Mutating a nanobody against a Heliorestis nuclease-domain protein

The starting design is a 121-residue nanobody that sits with CDR2 and CDR3 against its target, a Phage-Barnase-EndoU-ColicinE5/D-RelE like nuclease 3 domain-containing protein from Heliorestis, possibly represented by just one domain. All structures and binding effects here come from computation, and none is measured.

Target sequence: MKKRIFDPSSRDIQIVGELDLEKVKSLVGVQFPEATVYIYPGAIKHIKKKHADIFETHYFFIPEIIVAPDYIGKNPKEPASIELYKRLNPTLLVAVKLSPKGYLHLSSFYDLDNAEHKIQKRLRTGRIVPYK

Starting nanobody: QVQLVESGGGLVQPGGSLRLSCAASGIIFSAHNAGWYRQAPGKQRELVARSFRSGGTYYADSVKGRFTISRDNDKSTVYLQMNSLKPEDTAVYYCNIDEINDWTGRVRESWGQGTQVTVSS

Here is the predicted structure of the unmutated complex.
């Protein structure tokens, strides 16, 4: 359990969680080759550049969001990517992408602006579904 | 310390086959991900195939259907069966192990010295 909490200062690639591949396939129609989700040092730097405040205060929720999101969807601009939503005050979004190296990795982490409006709209359009 | 020794490279005609082997020592091989990468002159090293410790596999699009990765945990060895070889497959092939520390969640890469595969054009 505690081994899921990653060290944001590490220069190593780190495991941040595992997806339920059957549920992901069932809910969004995506089949990944392996369940383990990694975080790269470069992704941490990128997130800190764009979303420093939310990262510093909420990064330790990332494993929980991967294991038990409230909603899941596909990024319409990224065919090998999924989006995981969790209401943690604020609502947080984790994007996970299949890399050319065959690894699932965290590509984005941020708080969702105007979250309730966006969630209702994305549910209506089918961009996201409840994670059941 | 992890040591990786590749073998099985060589010169082959287009359409031919080769089987690469990579023997690993200094690790519990079954606990880690293993892979094959390649690097042609003037190009960046690219993934060819990966064997996950969970049993899953992943292939680059350029080799799907022609190459097969497999592992033998008892022999601490990962293999790459390369069929229907093309001149563009010419490269140095590198064995890779991604060591996973389940306690810390950290992953560290280890690399072999490489084996040359040449497909005569």
């Amino acid at each position: 359990m505690k081994k899921r909490i990653f060290d944001p200062s590490s220069r190593d690639i780190q495991i941040v969680g595992e997806l339920d591949l059957e549920k992901v396939k069932s809910l969004v129609g995506v089949q990944f080759p392996e369940a383990t989700v990694y975080i790269y040092p470069g992704a941490i730097k990128h997130i800190k550049k764009k979303h420093a405040d939310i990262f510093e205060t909420h990064y330790f929720f990332i494993p929980e969001i991967i294991v038990a999101p409230d909603y899941i969807g596909k990024n319409p601009k990224e065919p090998a990517s999924i989006e995981l939503y969790k209401r943690l005050n604020p609502t947080l979004l984790v994007a996970v992408k299949l890399s050319p190296k065959g690894y699932l990795h965290l590509s984005s982490f941020y708080d969702l602006d105007n979250a309730e409006h966006k969630i209702q709209k994305r549910l209506r359009t089918g961009r996201i579904v409840p994670y059941k | 310390q992890v040591q990786l020794v590749e073998s099985g490279g060589g010169l082959v005609q287009p359409g031919g086959s080769l089987r690469l082997s990579c023997a690993a020592s200094g690790i519990i091989f079954s606990a880690h991900n293993a892979g094959w990468y390649r690097q042609a002159p003037g190009k960046q090293r690219e993934l060819v195939a990966r064997s996950f410790r969970s049993g899953g596999t992943y292939y680059a699009d350029s080799v799907k259907g022609r190459f097969t990765i497999s592992r033998d945990n008892d022999k601490s060895t990962v293999y790459l069966q390369m069929n229907s070889l093309k001149p563009e497959d010419t490269a140095v092939y590198y064995c890779n192990i991604d060591e996973i520390n389940d306690w810390t969640g950290r992953v560290r890469e280890s690399w072999g010295q490489g084996t040359q595969v040449t497909v005569s054009s």

Numbering runs sequentially along each chain rather than by an antibody scheme, and every mutation is in the binder. In CDR3, the binder's G105 and V107 make backbone hydrogen bonds with the target's I15 and I13, while R106 and R108 meet target aspartates. In CDR2, F52 and Y58 cover a patch around the target's P33 and K101. The binder's N33, R50 and D98 all hydrogen-bond to the target's Y103. The best design at each point is called the parent sequence.

Problem. Y58 in CDR2 lies against the target's P33, L98, K101 and G102, and R108 in CDR3 forms a salt bridge with target D12. What is the expected effect of Y58T/R108Y?

Solution. Binding is likely much impaired, and no reliable pose emerges. Losing a broad aromatic face, a charge pair or both could be responsible.

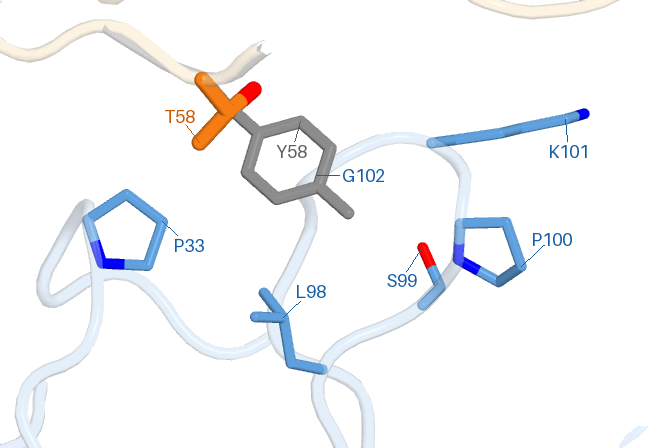
Y58T overlaid on the parent's pose near target P33 and L98 to G102, with the old side chain gray, the new one orange and target residues blue. Here and below, any dashes link polar atoms that lie close in one sampled model; the description keeps to bonds found in a majority of the models.

Problem. G56 in CDR2 only grazes the target's P33. Does G56N improve predicted binding?

Solution. No, it makes it far worse, and the complex cannot be placed with confidence. So slight a contact explains little, but the loop may need a backbone shape or tight clearance that glycine allows.

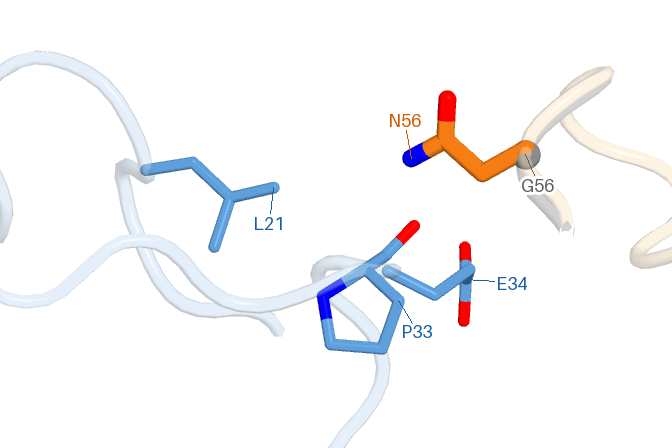
G56N overlaid on the parent's pose, with target L21, P33 and E34.

Problem. R106 in CDR3 pairs with the target's D7 and rests against D12. Does the R106K variant gain or lose predicted affinity?

Solution. It gains affinity and becomes the parent sequence. Lysine gives up D7 and both touches and salt-bridges D12. Its compact charged tip may suit that loop aspartate better.

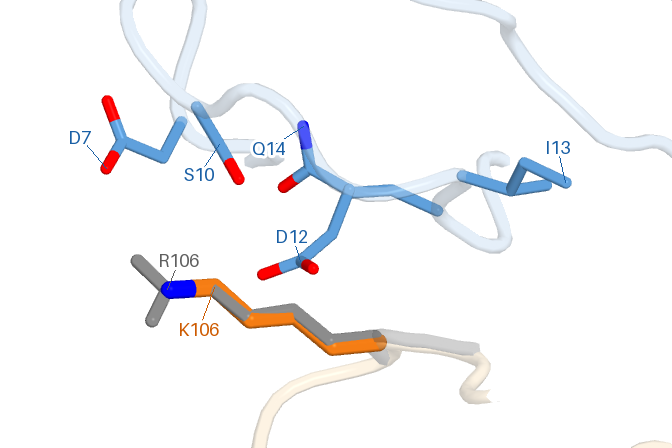
R106K with target D7, S10, D12, I13 and Q14.

Problem. R50 in CDR2 hydrogen-bonds to the backbone of target K101, and both bonds to and leans on target Y103. If the parent sequence acquires R50N, which way does modelled binding move?

Solution. Downward, most likely. Asparagine keeps the K101 bond but loses Y103, and the binder's F52 leaves target P33. In this setting, nothing seems to make up for the shorter reach.

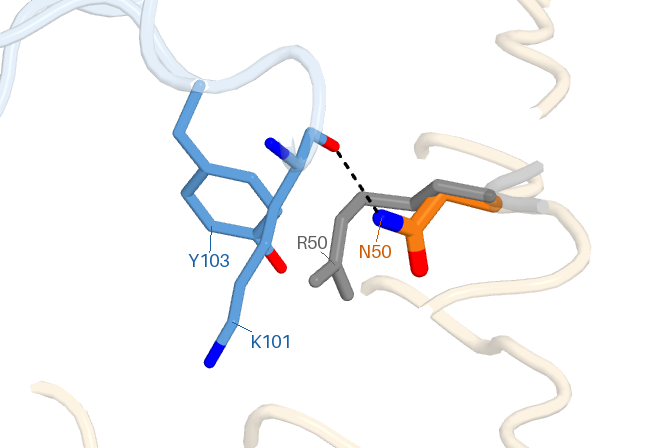
R50N with target K101 and Y103.

Problem. D98 in CDR3 touches the target's Y103 and hydrogen-bonds to it. How should D98V compare with the parent sequence?

Solution. Binding is likely impaired. Valine still touches Y103 but cannot make the bond. The binder's I100 gains contact with target I15, while its S54 loses packing against target E34. A small hydrocarbon apparently offers too little in exchange.

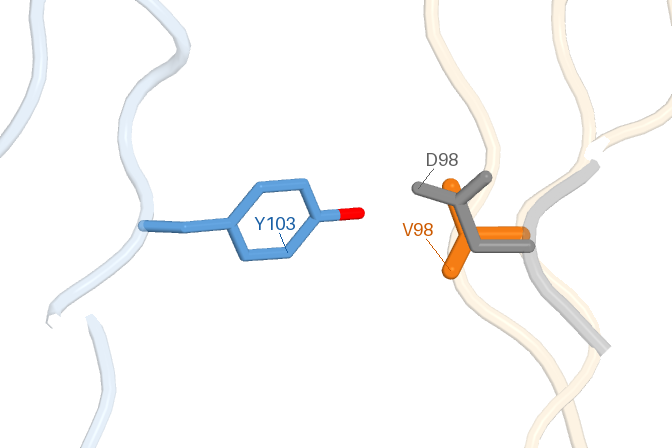
D98V beside target Y103.

Problem. The parent's D98 still holds its hydrogen bond to target Y103. Does D98L improve predicted binding?

Solution. No, it is roughly neutral, and D98 stays. Leucine also forfeits the bond, but reaches both Y38 and Y103 on the target. The extra aromatic contact plausibly repays a loss that valine cannot.

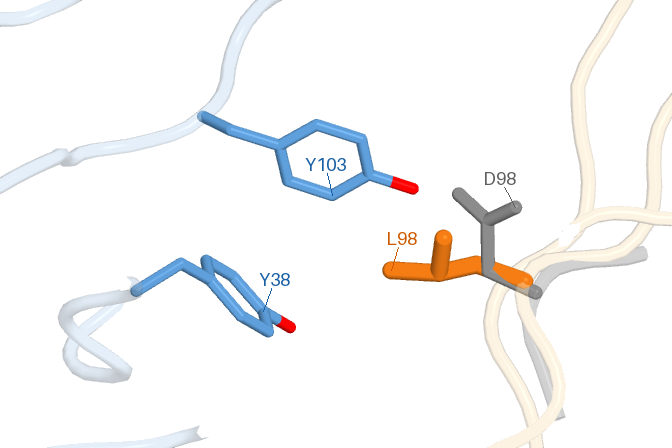
D98L with target Y38 and Y103.

Problem. R108 in CDR3 forms a salt bridge with target D12. Is R108K expected to gain or lose affinity?

Solution. Neither; predicted affinity is about conserved, and R108 stays. The lysine finds no lasting partner on the target. The bridge may be dispensable because the binder's K106 already engages D12.

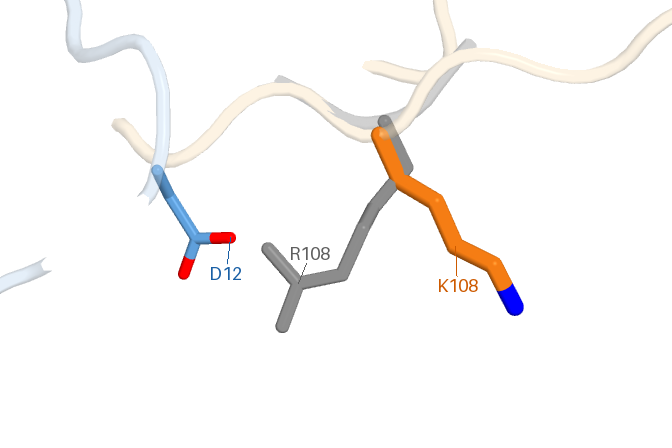
R108K with target D12.

Problem. R50 bonds to the target's K101 backbone and Y103, while D102 in CDR3 just brushes target R4. Where would R50P/D102N take predicted binding?

Solution. Steeply downward, with no trustworthy pose. Proline cannot make arginine's hydrogen bonds and may distort the backbone, though the share due to D102N is unknown.

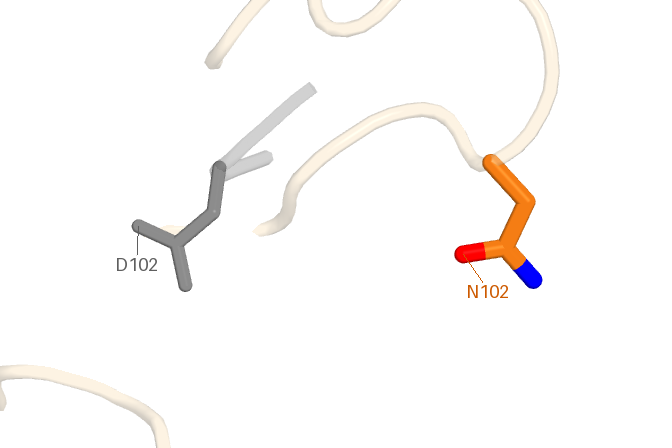
D102N overlaid on the parent's pose, with no target residue close enough to draw.

Problem. G105 in CDR3 pairs backbone to backbone with I15, on a target strand. What outcome is expected for G105M?

Solution. Binding is likely impaired. The backbone bond survives, methionine touches target R4 and I15, and the binder's W103 gains contact with R4, while its S54 loses packing against target E34. These contacts do not readily explain the decline, although ordering a flexible methionine may carry a cost.

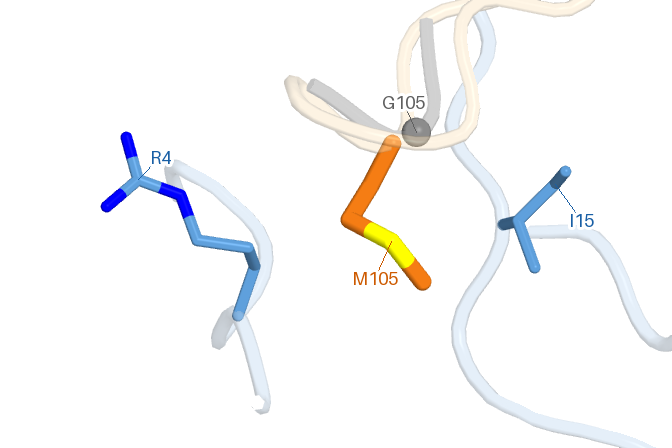
G105M with target R4 and I15.

Problem. A34 in CDR1 and E99 in CDR3 have no persistent target contacts, whereas K106 pairs with target D12. Does A34P/E99I/K106R improve modelled binding?

Solution. No, it makes it far worse, and no dependable pose is found. The variant undoes the favorable lysine and puts proline into CDR1, but this comparison cannot divide the blame among three mutations.

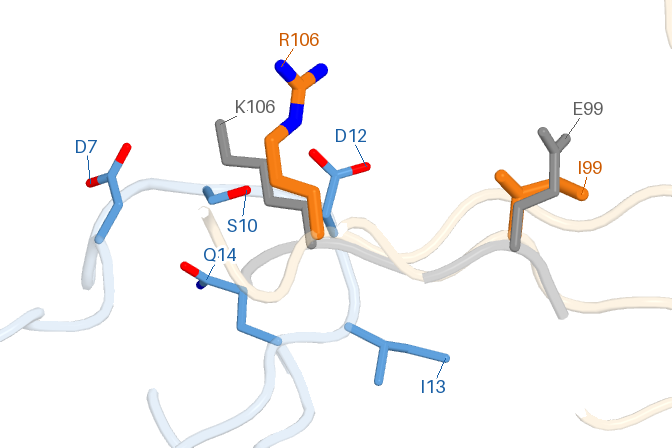
K106R and E99I overlaid on the parent's pose, with target D7, S10, D12, I13 and Q14.

Problem. R50 engages target K101 and Y103, T57 in CDR2 skims target P33, and G105 bonds to the backbone of target I15. Does R50D/T57L/G105E gain or lose predicted affinity?

Solution. It loses a great deal, and its placement is uncertain. Two new negative charges near a target surface bearing D12 and E34 may be unwelcome, though no mutation is isolated.

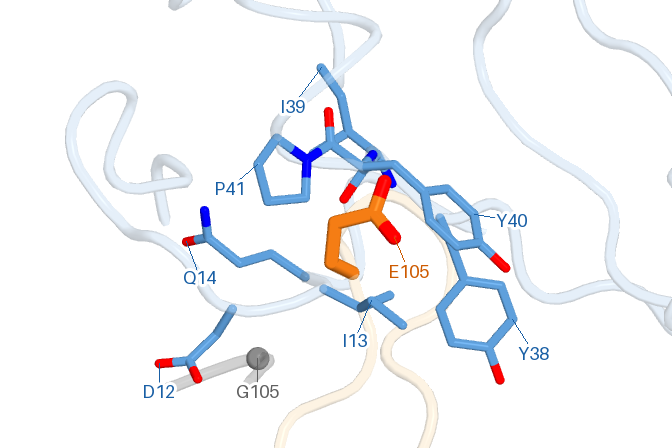
G105E overlaid on the parent's pose, with target D12 to Q14 and Y38 to P41.

Problem. G105 still contributes only its backbone bond to target I15. With G105L, which way would predicted binding move?

Solution. Upward, most likely, and this variant becomes the parent sequence. Leucine keeps the bond and nestles against target R4, I5, F6 and I15. Methionine reaches only R4 and I15, so the gain probably depends on a branched shape that fits this largely hydrophobic patch.

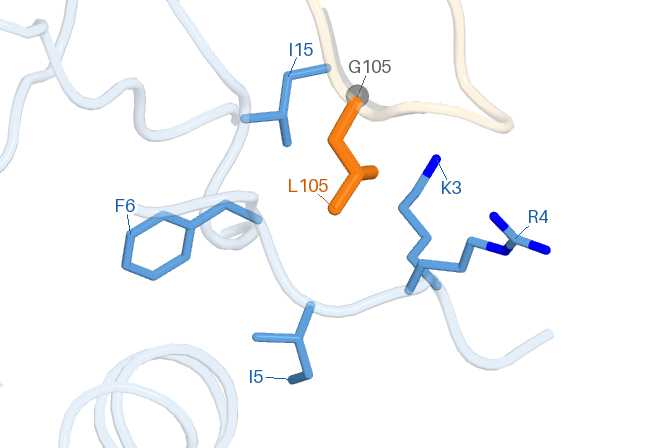
G105L with target K3, R4, I5, F6 and I15.

Problem. A34 stays clear of the target, R50 engages target K101 and Y103, and W103 in CDR3 rests against target R4. What is expected of A34P/R50N/W103R?

Solution. Binding is likely much impaired. The binder's P34 makes no lasting contact, N50 retains only the K101 bond, and R103 scarcely reaches target R4, although F52 picks up target G102. Lost contacts or strain from proline could account for the drop.

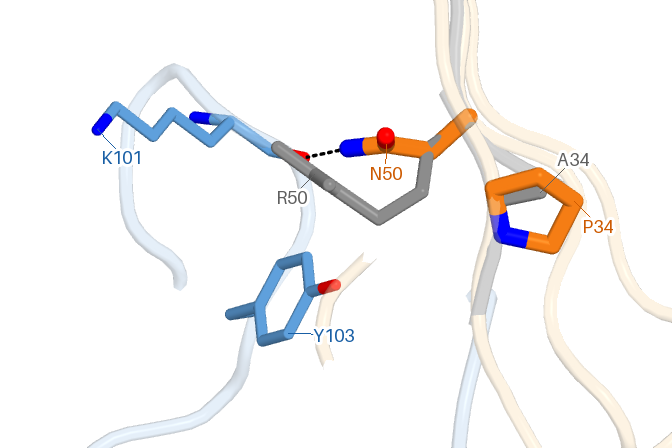
R50N and A34P with target K101 and Y103.

Problem. R50 and W103 have those same partners, and Y58 now covers target P33, P100, K101 and G102. Does R50N/Y58F/W103R improve predicted binding?

Solution. Yes, and all three mutations enter the parent sequence. F58 keeps the same four partners, N50 holds the K101 backbone, and R103 only grazes target R4. Elsewhere, the binder's F52 gains target G102, R53 forms a salt bridge with target E18, and I100 meets target I15. Since R50N alone is unfavorable in an earlier parent, the benefit seems to depend on context, perhaps through a small resettling of the interface.

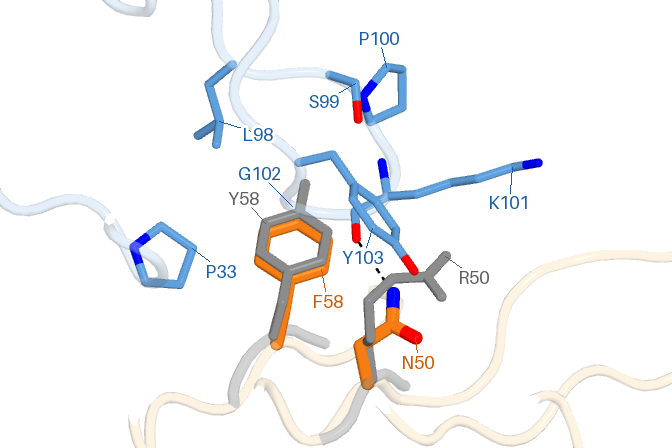
Y58F and R50N with target P33 and L98 to Y103.

Problem. A34 in CDR1 still has no regular contact with the target. Does A34P alone gain or lose predicted affinity?

Solution. It loses heavily. Proline makes no steady contact either, yet the binder's R53, D98 and L105 lose the salt bridge to target E18 and packing against target Y103 and I15, respectively. Proline probably disturbs the fold supporting the loops, which may also help explain both earlier variants containing it.

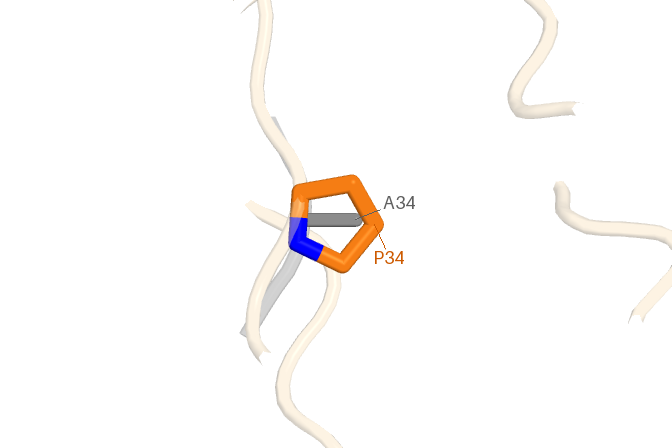
A34P, with no target residue close enough to draw.

Problem. In CDR2, F52 lies against target P33, E34, G102 and Y103, and S54 hydrogen-bonds to target E34. Which way would F52W/S54G move modelled binding?

Solution. Far downward, most likely. The pose shifts, with W52 touching target P33, L98, P100, K101 and G102 and bonding to the P100 backbone, while G54 only skims P33 and E34. Some new contacts form, but the binder's N33 loses its bond to target Y38, and framework Y37 and L47 leave target K101. The larger ring may force the rearrangement, though it is not tested alone.

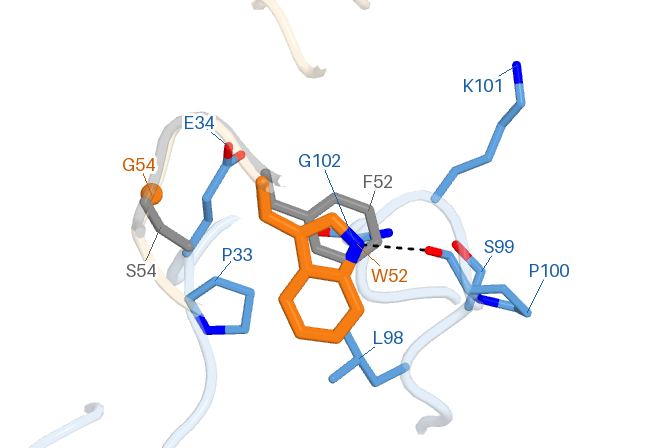
F52W and S54G with target P33, E34 and L98 to G102, the old binder overlaid on the new pose.

Problem. S54 hydrogen-bonds to target E34, while E99 has no stable target partner. What is the expected outcome of S54G/E99L?

Solution. Binding is likely improved, and both mutations are kept. G54 hardly meets E34, L99 makes no lasting contact, and the binder's V107 loses target Q14, so the contacts do not explain the gain. Glycine is evidently acceptable here, which points toward tryptophan as the trouble in F52W/S54G.

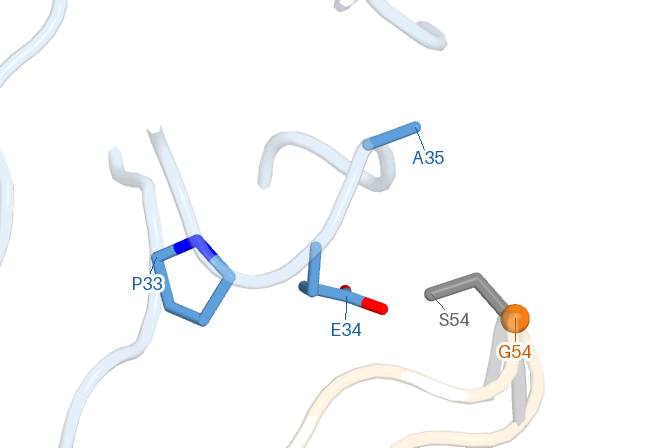
S54G with target P33, E34 and A35.

This last variant is the best overall. It carries R50N/S54G/Y58F/E99L/W103R/G105L/K106R's reverse, R106K, for seven changes in all, has a confidently modelled interface, and is predicted to bind far better than the start.

Final nanobody: QVQLVESGGGLVQPGGSLRLSCAASGIIFSAHNAGWYRQAPGKQRELVANSFRGGGTFYADSVKGRFTISRDNDKSTVYLQMNSLKPEDTAVYYCNIDLINDRTLKVRESWGQGTQVTVSS

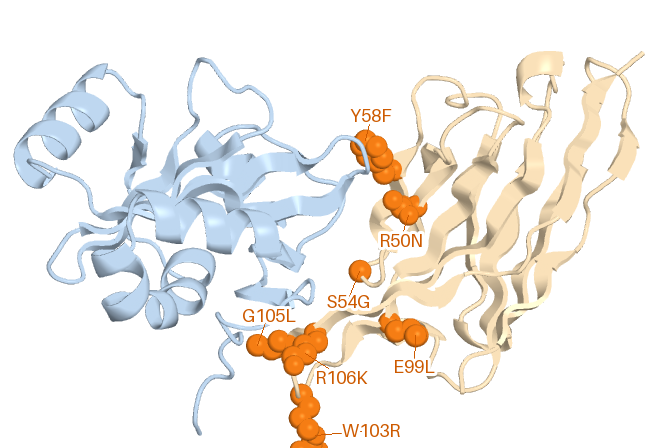
The whole final complex, with the target pale blue, the binder pale orange and side chains that differ from the start as orange spheres.

For this target, the predictions favor a CDR3 that pairs its backbone with target I13 and I15 through binder V107 and L105. Position 105 is best served by leucine against target R4, I5 and I15, and position 106 by lysine facing target D12. Binder I100 adds contact with I15, and R53 supplies a positive charge for target E18.

On the other patch, they favor phenylalanines at binder positions 52 and 58 over the target's P33 and P100 to Y103, with framework Y37 and L47 against target K101. Binder N33 bonds to target Y38, N50 to the K101 backbone and D98 to Y103, although N50 is favored only in combination and leucine does about as well at 98.

The predictions argue against proline at binder position 34, asparagine at 56, valine at 98 and methionine at 105. Threonine at 58, tryptophan at 52, proline or aspartate at 50 and glutamate at 105 also warrant caution, though each is seen only alongside other mutations.